User: Which surface does this minibinder cover? The target is a DZANK-type domain-containing protein from Deinococcus.

Target sequence: MEHRTEEPVYRTPLRYRLCPKCARAVPISSPEHYCINDGSWLLEACPLCSAPIFSPYACYCASCGEALRAPDRQEDAMNSG

Starting binder sequence: HLSPALRRILRMIRRYRAKKVDAMAAGRAEEAFFYDALEDLLYVIAQLAERAKSPSQRRRALRLARRQVRSQKRFFRRYMRRKNQ

In silico complex, binder last:
Amino acid sequence: MEHRTEEPVYRTPLRYRLCPKCARAVPISSPEHYCINDGSWLLEACPLCSAPIFSPYACYCASCGEALRAPDRQEDAMNSG
Amino acid sequence: HLSPALRRILRMIRRYRAKKVDAMAAGRAEEAFFYDALEDLLYVIAQLAERAKSPSQRRRALRLARRQVRSQKRFFRRYMRRKNQ
Repeated sequence: MEHRTEEPVYRTPLRYRLCPKCARAVPISSPEHYCINDGSWLLEACPLCSAPIFSPYACYCASCGEALRAPDRQEDAMNSG
Repeated sequence: HLSPALRRILRMIRRYRAKKVDAMAAGRAEEAFFYDALEDLLYVIAQLAERAKSPSQRRRALRLARRQVRSQKRFFRRYMRRKNQ
């Protein structure tokens, strides 16, 4: 309410695709639809509720809580390069 | 007159914006990028809380904000630990 400053600080949040097997995430504007690490189809929306993904660090849907990717696989992908 | 939930989410935004600025000044680019992503997410949730029609919807937005921050901090910390090995 009173935080309507003359500074227009809000920006359109970026959307991402996430690899379900590793930690890779790319912006939605990327031409990559399959993970370059493992060939998995990248998730660009929650498979349950269709909400967009607004963080490259997401493991759970921000709207419904559906798991988007497994923590163990994220760690394995980052470890092996 | 701000709801308690919205006030807390806005405080979280200011906290992570400050952490982003500090990380940028220190040359910690990955950390700065992480805090920027948290700031973006919290703005989305703050807008949901601002548009909410009931106190319970506003409290849900605050719980969502806290859950997302915890989950993403855990993910980022694990990522950074592996890079330091």

Reply: It covers mostly loops, including the target's Val9 to Pro13 and Ser55 to Ala62, mainly using its second and third helices. All structures and binding effects here are computed rather than measured.

User: What does the binder substitution Gln72→Ile do?

Reply: The candidate ranks worse than the starting design. In helix 3, Gln72 hydrogen-bonds to the target's Ser55 and rests against Tyr57. Isoleucine's side chain cannot form that bond, a possible reason why no reliable binding arrangement emerges.

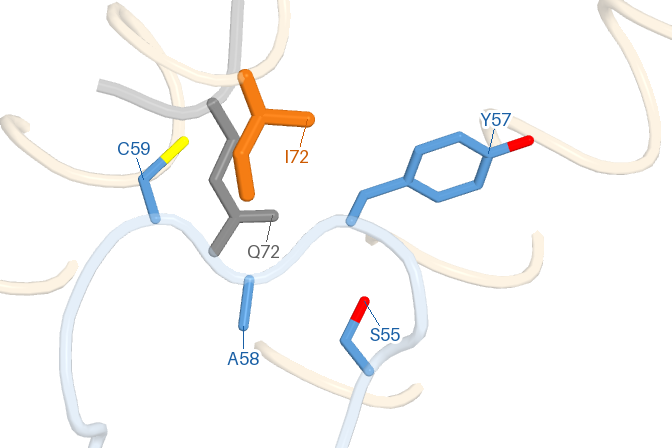
Gln72→Ile near the target's Ser55 and Tyr57, with the old side chain gray, the new one orange and target residues blue. In every panel, a dashed line is a polar contact in that particular model; only those that persist from model to model count as bonds in the text.

User: What about Phe33→His with Glu50→Leu, in helix 2?

Reply: This scores about level with the starting design, which remains the current lead. Phe33 lies against the target's Pro56 and Tyr57, whereas histidine keeps only Tyr57 but adds a hydrogen bond to it, perhaps an even trade. Neither side chain at 50 makes steady contact. The binder also shifts, and its Tyr43 leaves the target's Tyr10.

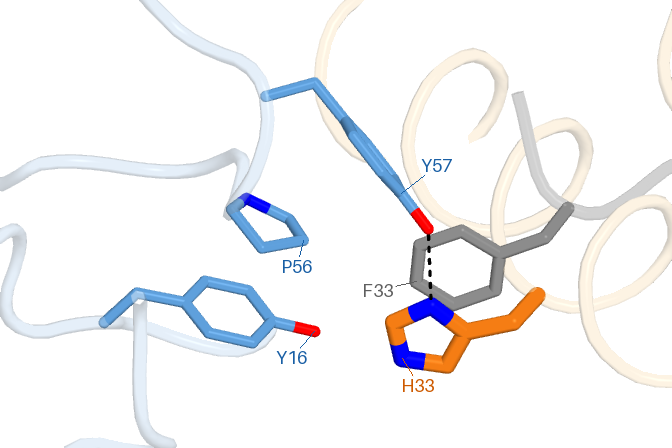
Phe33→His beside the target's Pro56 and Tyr57.

User: And Asp40→Lys?

Reply: It underperforms in silico. Asp40, in helix 2, forms a salt bridge with the target's Arg11 and touches Pro13. Lysine probably turns that attraction into repulsion, though the binder's placement becomes too uncertain to tell.

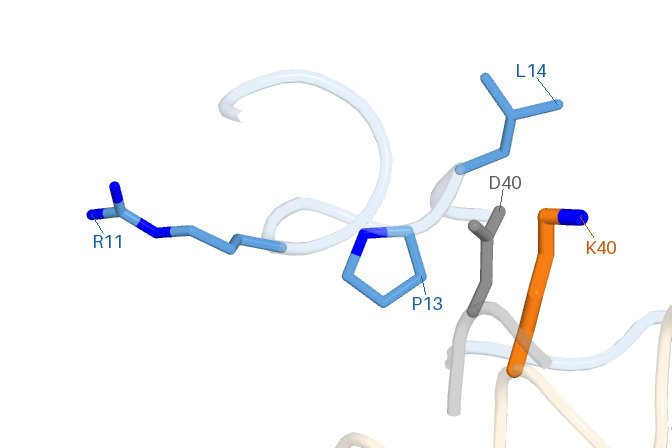
Asp40→Lys near the target's Arg11, Pro13 and Leu14.

User: How does Asp40→Asn fare with Phe75→Arg?

Reply: The pair ranks worse, with no dependable placement. Asparagine removes the charge that pairs with the target's Arg11. Arginine replaces a helix 3 ring nestled among the target's Ala23, Tyr57, Cys59 and Arg69. Either substitution could be responsible.

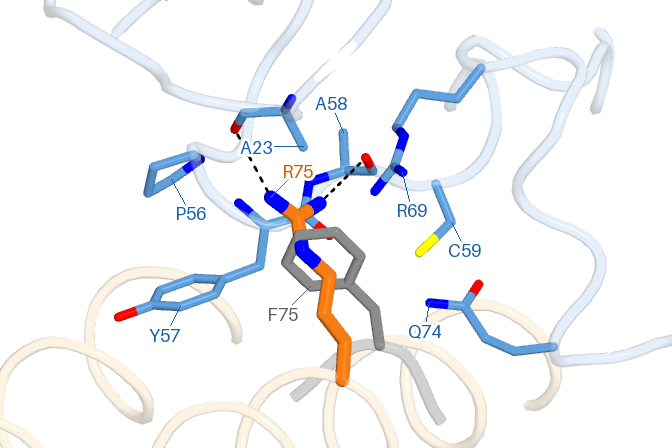
Phe75→Arg among the target's Ala23, Tyr57, Cys59 and Arg69.

User: What happens with Tyr79→Glu?

Reply: It is predicted to bind more tightly and becomes the current lead. Tyr79, late in helix 3, has no lasting target contact, while glutamate reaches the target's Ala23. That may help, but the binder's Glu39 also loses its salt bridge to the target's Arg11, so the contacts explain the gain only partly.

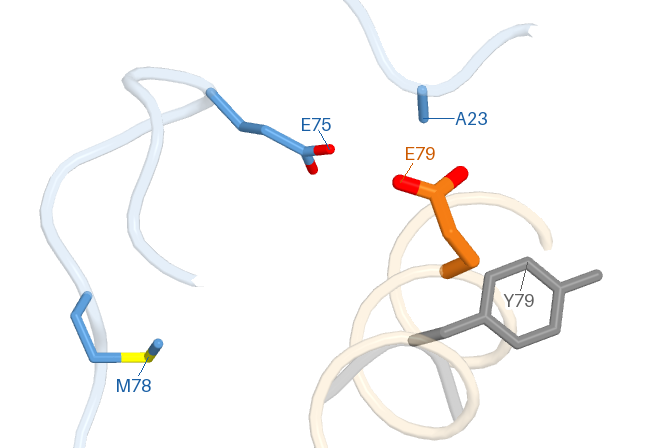
Tyr79→Glu with the target's Ala23, Glu75 and Met78.

User: And Ala37→Phe plus Tyr43→Ile?

Reply: This candidate scores far below the current lead. In helix 2, Ala37 fits against the target's Pro56 and Tyr57, and Tyr43 against Tyr10. Phenylalanine may crowd the first spot, or isoleucine may cover the second poorly, but the modelled complex is too uncertain to say.

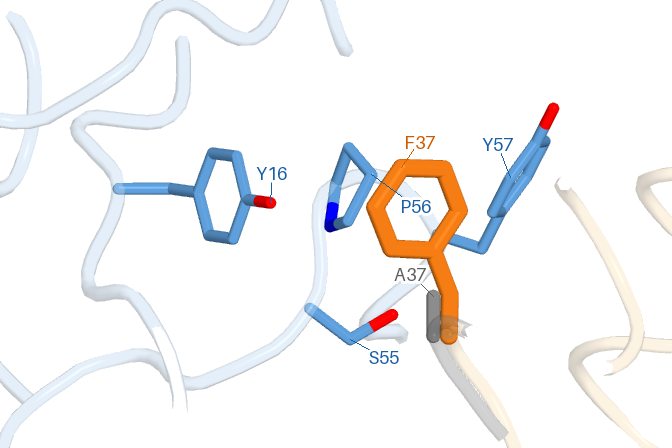
Ala37→Phe near the target's Pro56 and Tyr57.

User: What comes of Leu48→Met with Gln68→Asn?

Reply: Together they outperform the current lead in silico, and both carry forward. In helix 2, the longer methionine reaches the target's Ser63, where leucine has no steady contact. In helix 3, Gln68 hydrogen-bonds to the backbone of the target's Tyr60 and Cys61, while the shorter asparagine only grazes that loop. The binder's Glu39 also regains its salt bridge to the target's Arg11. The new contacts may outweigh the lost bonds, but neither substitution can take the credit alone.

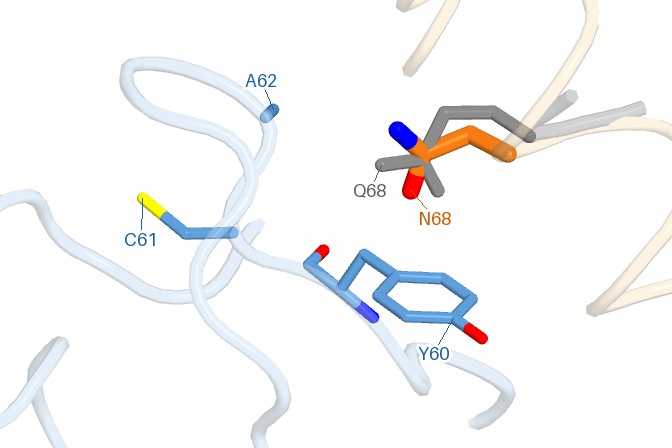
Gln68→Asn beside the target's Tyr60, Cys61 and Ala62.

User: Does Ala49→Val change anything?

Reply: It ranks better and becomes the current lead. Neither side chain at this helix 2 position steadily touches the target, but the binder's Asp40 gains a hydrogen bond to the backbone of the target's Leu14. The effect is presumably indirect, perhaps through how the helix sits.

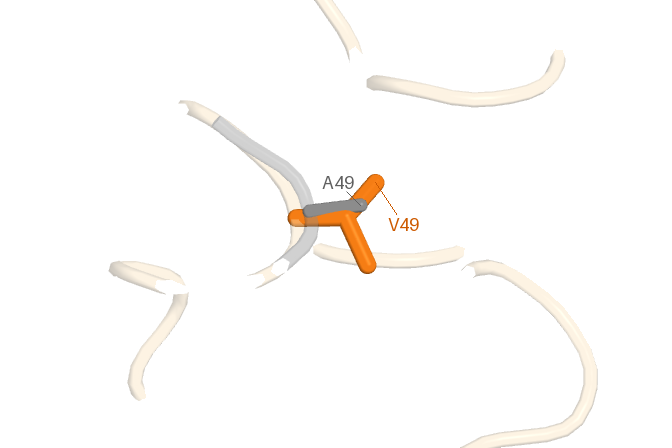
Ala49→Val, with no target residue close enough to be drawn.

User: How about Gln72→Tyr?

Reply: The candidate is predicted to bind far more weakly and has no trustworthy placement. In the current lead, Gln72 hydrogen-bonds to the target's Ser55 while fitting against Tyr57 and Ala58. Since isoleucine also does worse here, the site seems to need glutamine's combination of a slim shape and a polar tip.

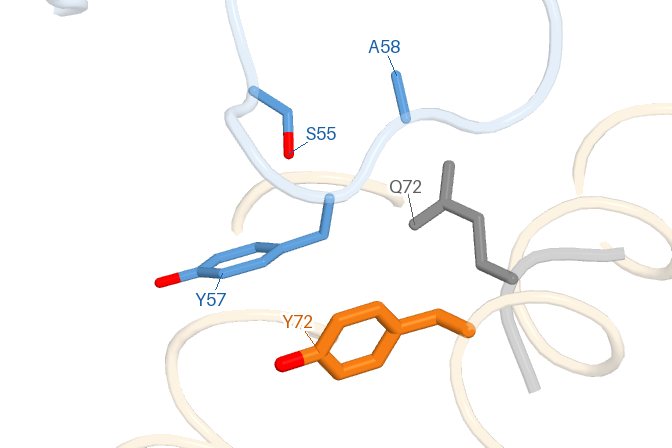
Gln72→Tyr near the target's Ser55, Tyr57 and Ala58.

User: And Asp40→Ile with Tyr43→Phe?

Reply: These score below the current lead. Isoleucine touches the target's Arg11 and Pro13 but gives up the salt bridge and the bond to Leu14's backbone. Phenylalanine meets the target's Pro8 and Tyr10, where Tyr43 meets Val9 and Arg11. The binder's Phe33 and Asp36 also lose contacts, while Met48 and Leu64 gain some. Losing the acid is a plausible cause, consistent with the other replacements at 40, though it is not isolated here.

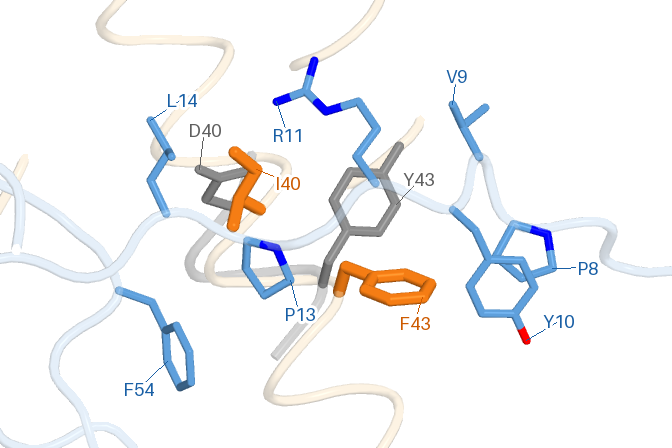
Asp40→Ile and Tyr43→Phe along the target's Pro8 to Leu14.

User: What do Leu64→Tyr and Arg67→Phe do in helix 3?

Reply: They underperform in silico. Leu64 only skims the target, whereas tyrosine touches its Ser63 and Cys64 and hydrogen-bonds to Cys64's backbone. Phenylalanine keeps Arg67's contact with the target's Tyr60 but loses its bond to Gly65's backbone. The binder's Arg60 also lets go of the target's Cys64, and its Ser71 leaves Cys59. This loop may suit arginine's hydrogen bonds better than extra rings.

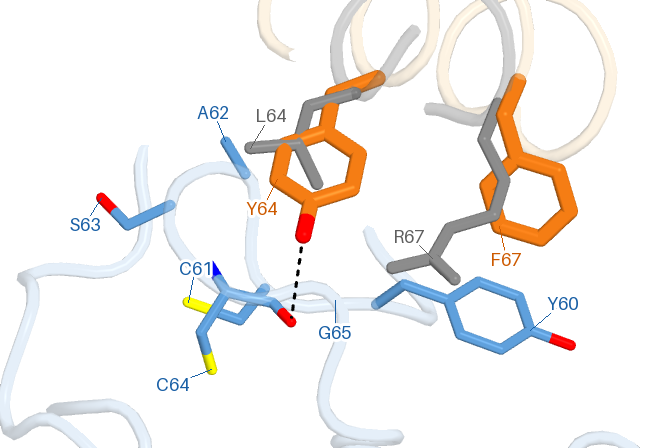
Leu64→Tyr and Arg67→Phe beside the target's Tyr60 to Gly65.

User: What about Phe75→Arg with Arg78→Glu?

Reply: That candidate ranks far worse. Of Phe75's target partners, arginine still rests against only Tyr57, and it brings positive charge near Arg69. Further along helix 3, Arg78 hydrogen-bonds to the backbone of the target's Pro71 and touches Asp72, while glutamate holds neither. The binder's Glu79 also leaves the target's Ala23, though Leu64 gains contacts. Both new charges look mismatched to their surroundings, and their shares of the loss cannot be separated.

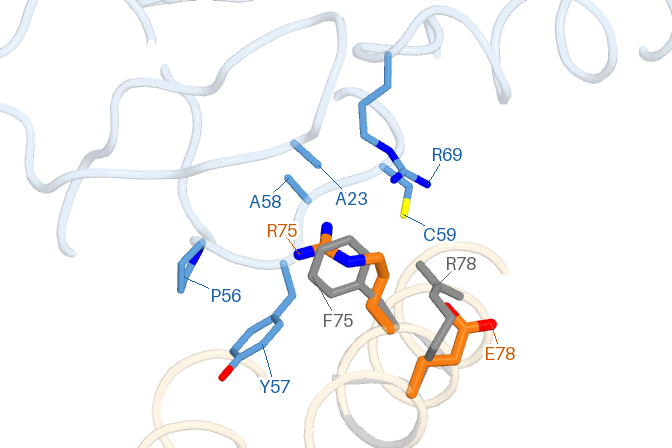
Phe75→Arg and Arg78→Glu near the target's Tyr57 and Arg69, with the old binder laid onto the new pose.

User: And Glu30→Trp plus Phe76→Val?

Reply: Weaker binding is predicted. Glu30, in helix 2, brushes the target's Tyr57, and tryptophan finds no steady contact. In helix 3, valine still touches Tyr57 but may cover it less well than Phe76 does. The salt bridge from the binder's Arg74 to the target's Asp72 also disappears, so several causes are possible.

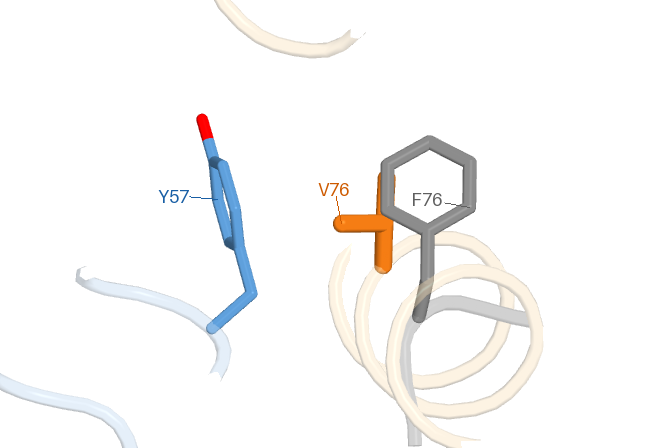
Phe76→Val beside the target's Tyr57.

User: How does Glu39→Asp compare?

Reply: It ranks about the same, so the current lead stays. The shorter acid in helix 2 still forms a salt bridge with the target's Arg11, suggesting that either length serves. Nearby, the binder's Asp36 loses its backbone hydrogen bond with Arg11, while Tyr43 gains contact with the target's Pro13.

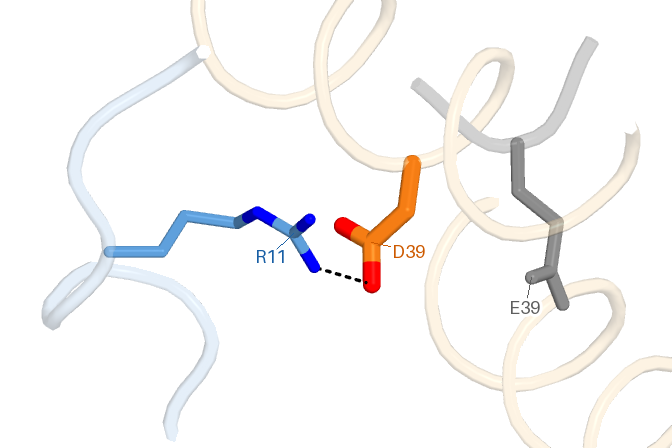
Glu39→Asp beside the target's Arg11.

User: What follows from Ser71→Glu with Gln72→Met?

Reply: The pair scores far below the current lead, leaving the binder's position unresolved. Small Ser71, in helix 3, sits against the target's Cys59 and Tyr60, where glutamate may not fit. Methionine lacks the amide that Gln72 offers the target's Ser55. That agrees with the other results at 72, although either substitution could contribute.

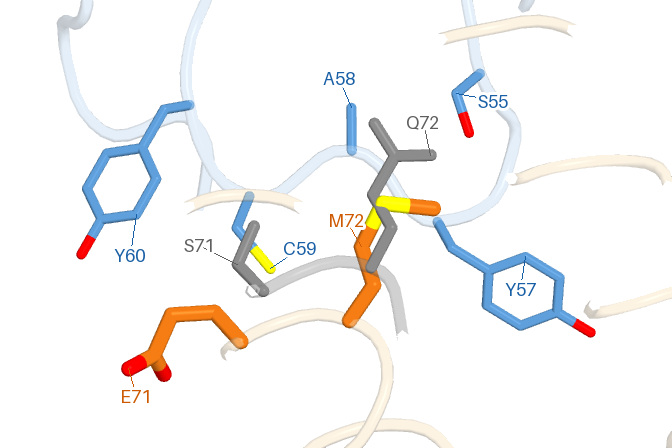
Ser71→Glu and Gln72→Met along the target's Ser55 to Tyr60.

User: And Asp36→Ala?

Reply: Predicted binding is essentially unchanged, and the substitution is not kept. Alanine gives up this helix 2 position's salt bridge and backbone hydrogen bond with the target's Arg11, and the binder's Asp40 loses the target's Pro13 and Leu14. Compensation may come from the binder's Lys20 no longer lying near the like-charged Arg11, and from its Ala37 and Leu64 meeting the target's Pro56 and Cys64.

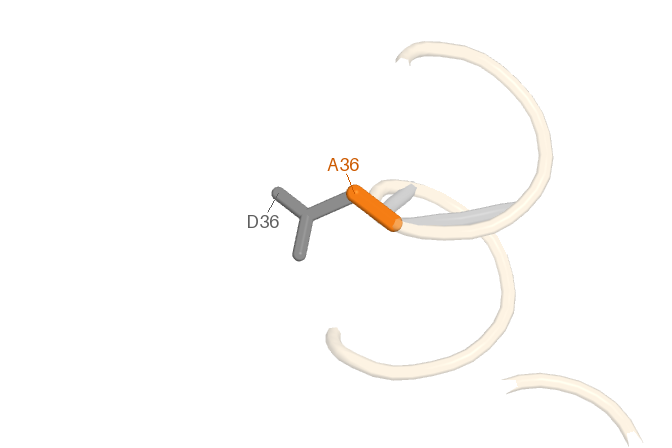
Asp36→Ala, with the old binder laid onto the new pose and no target residue close enough to be drawn.

User: What does Glu50→Leu do alone?

Reply: It scores about level, leaving the current lead in place. Glu50 now hydrogen-bonds to the target's Tyr10, whereas leucine only grazes Pro8. A new bond from the binder's Gln47 to the backbone of the target's Val9 may offset the loss.

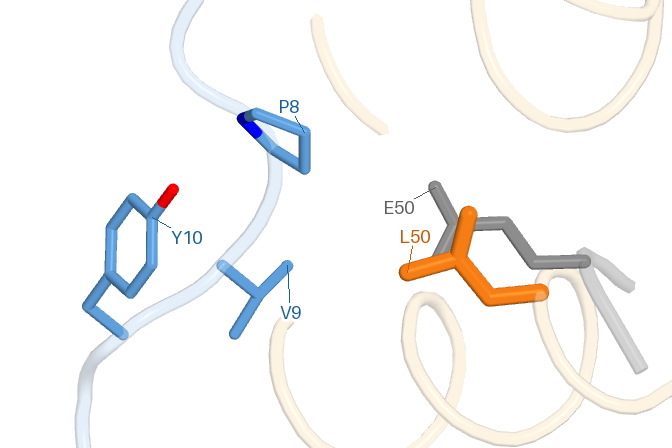
Glu50→Leu near the target's Pro8, Val9 and Tyr10.

User: Which design comes out best overall?

Reply: The one carrying Leu48→Met, Ala49→Val, Gln68→Asn and Tyr79→Glu. It ranks far better than the start, and its interface is predicted with confidence.

Its sequence: HLSPALRRILRMIRRYRAKKVDAMAAGRAEEAFFYDALEDLLYVIAQMVERAKSPSQRRRALRLARRNVRSQKRFFRREMRRKNQ

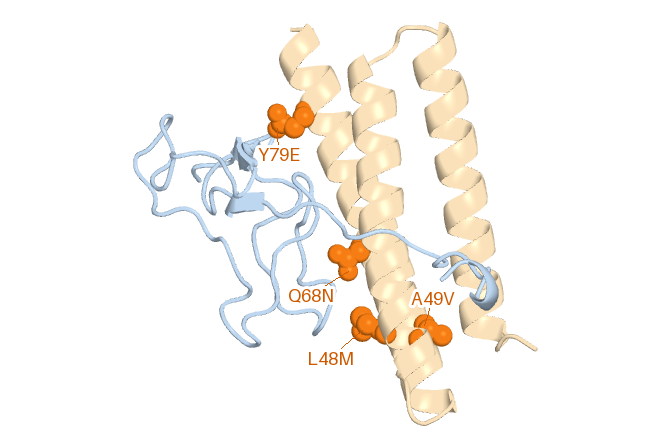
The whole final complex, with the target pale blue, the binder pale orange and side chains that differ from the start as orange spheres.

User: So what does this target want from a binder?

Reply: The predictions most clearly favor an acid at binder position 40, facing the target's Arg11, and glutamine at 72, bonding to Ser55 beside Tyr57. They disfavor lysine at 40 and isoleucine or tyrosine at 72. The neighboring acids are more forgiving, since position 39 accepts aspartate and 36 accepts alanine.

Less certainly, because the evidence comes from paired substitutions, they favor the binder's aromatic Phe75 and Phe76 around the target's Tyr57, Tyr43 along its early loop, small side chains at 37 and 71, and arginines at 67 and 78 that bond to its backbone. Positive charge near the target's Arg69 looks best avoided. Around that core, the predictions favor Glu79, Val49 and the Met48 and Asn68 pair in the binder, all at positions that start with little or no steady target contact.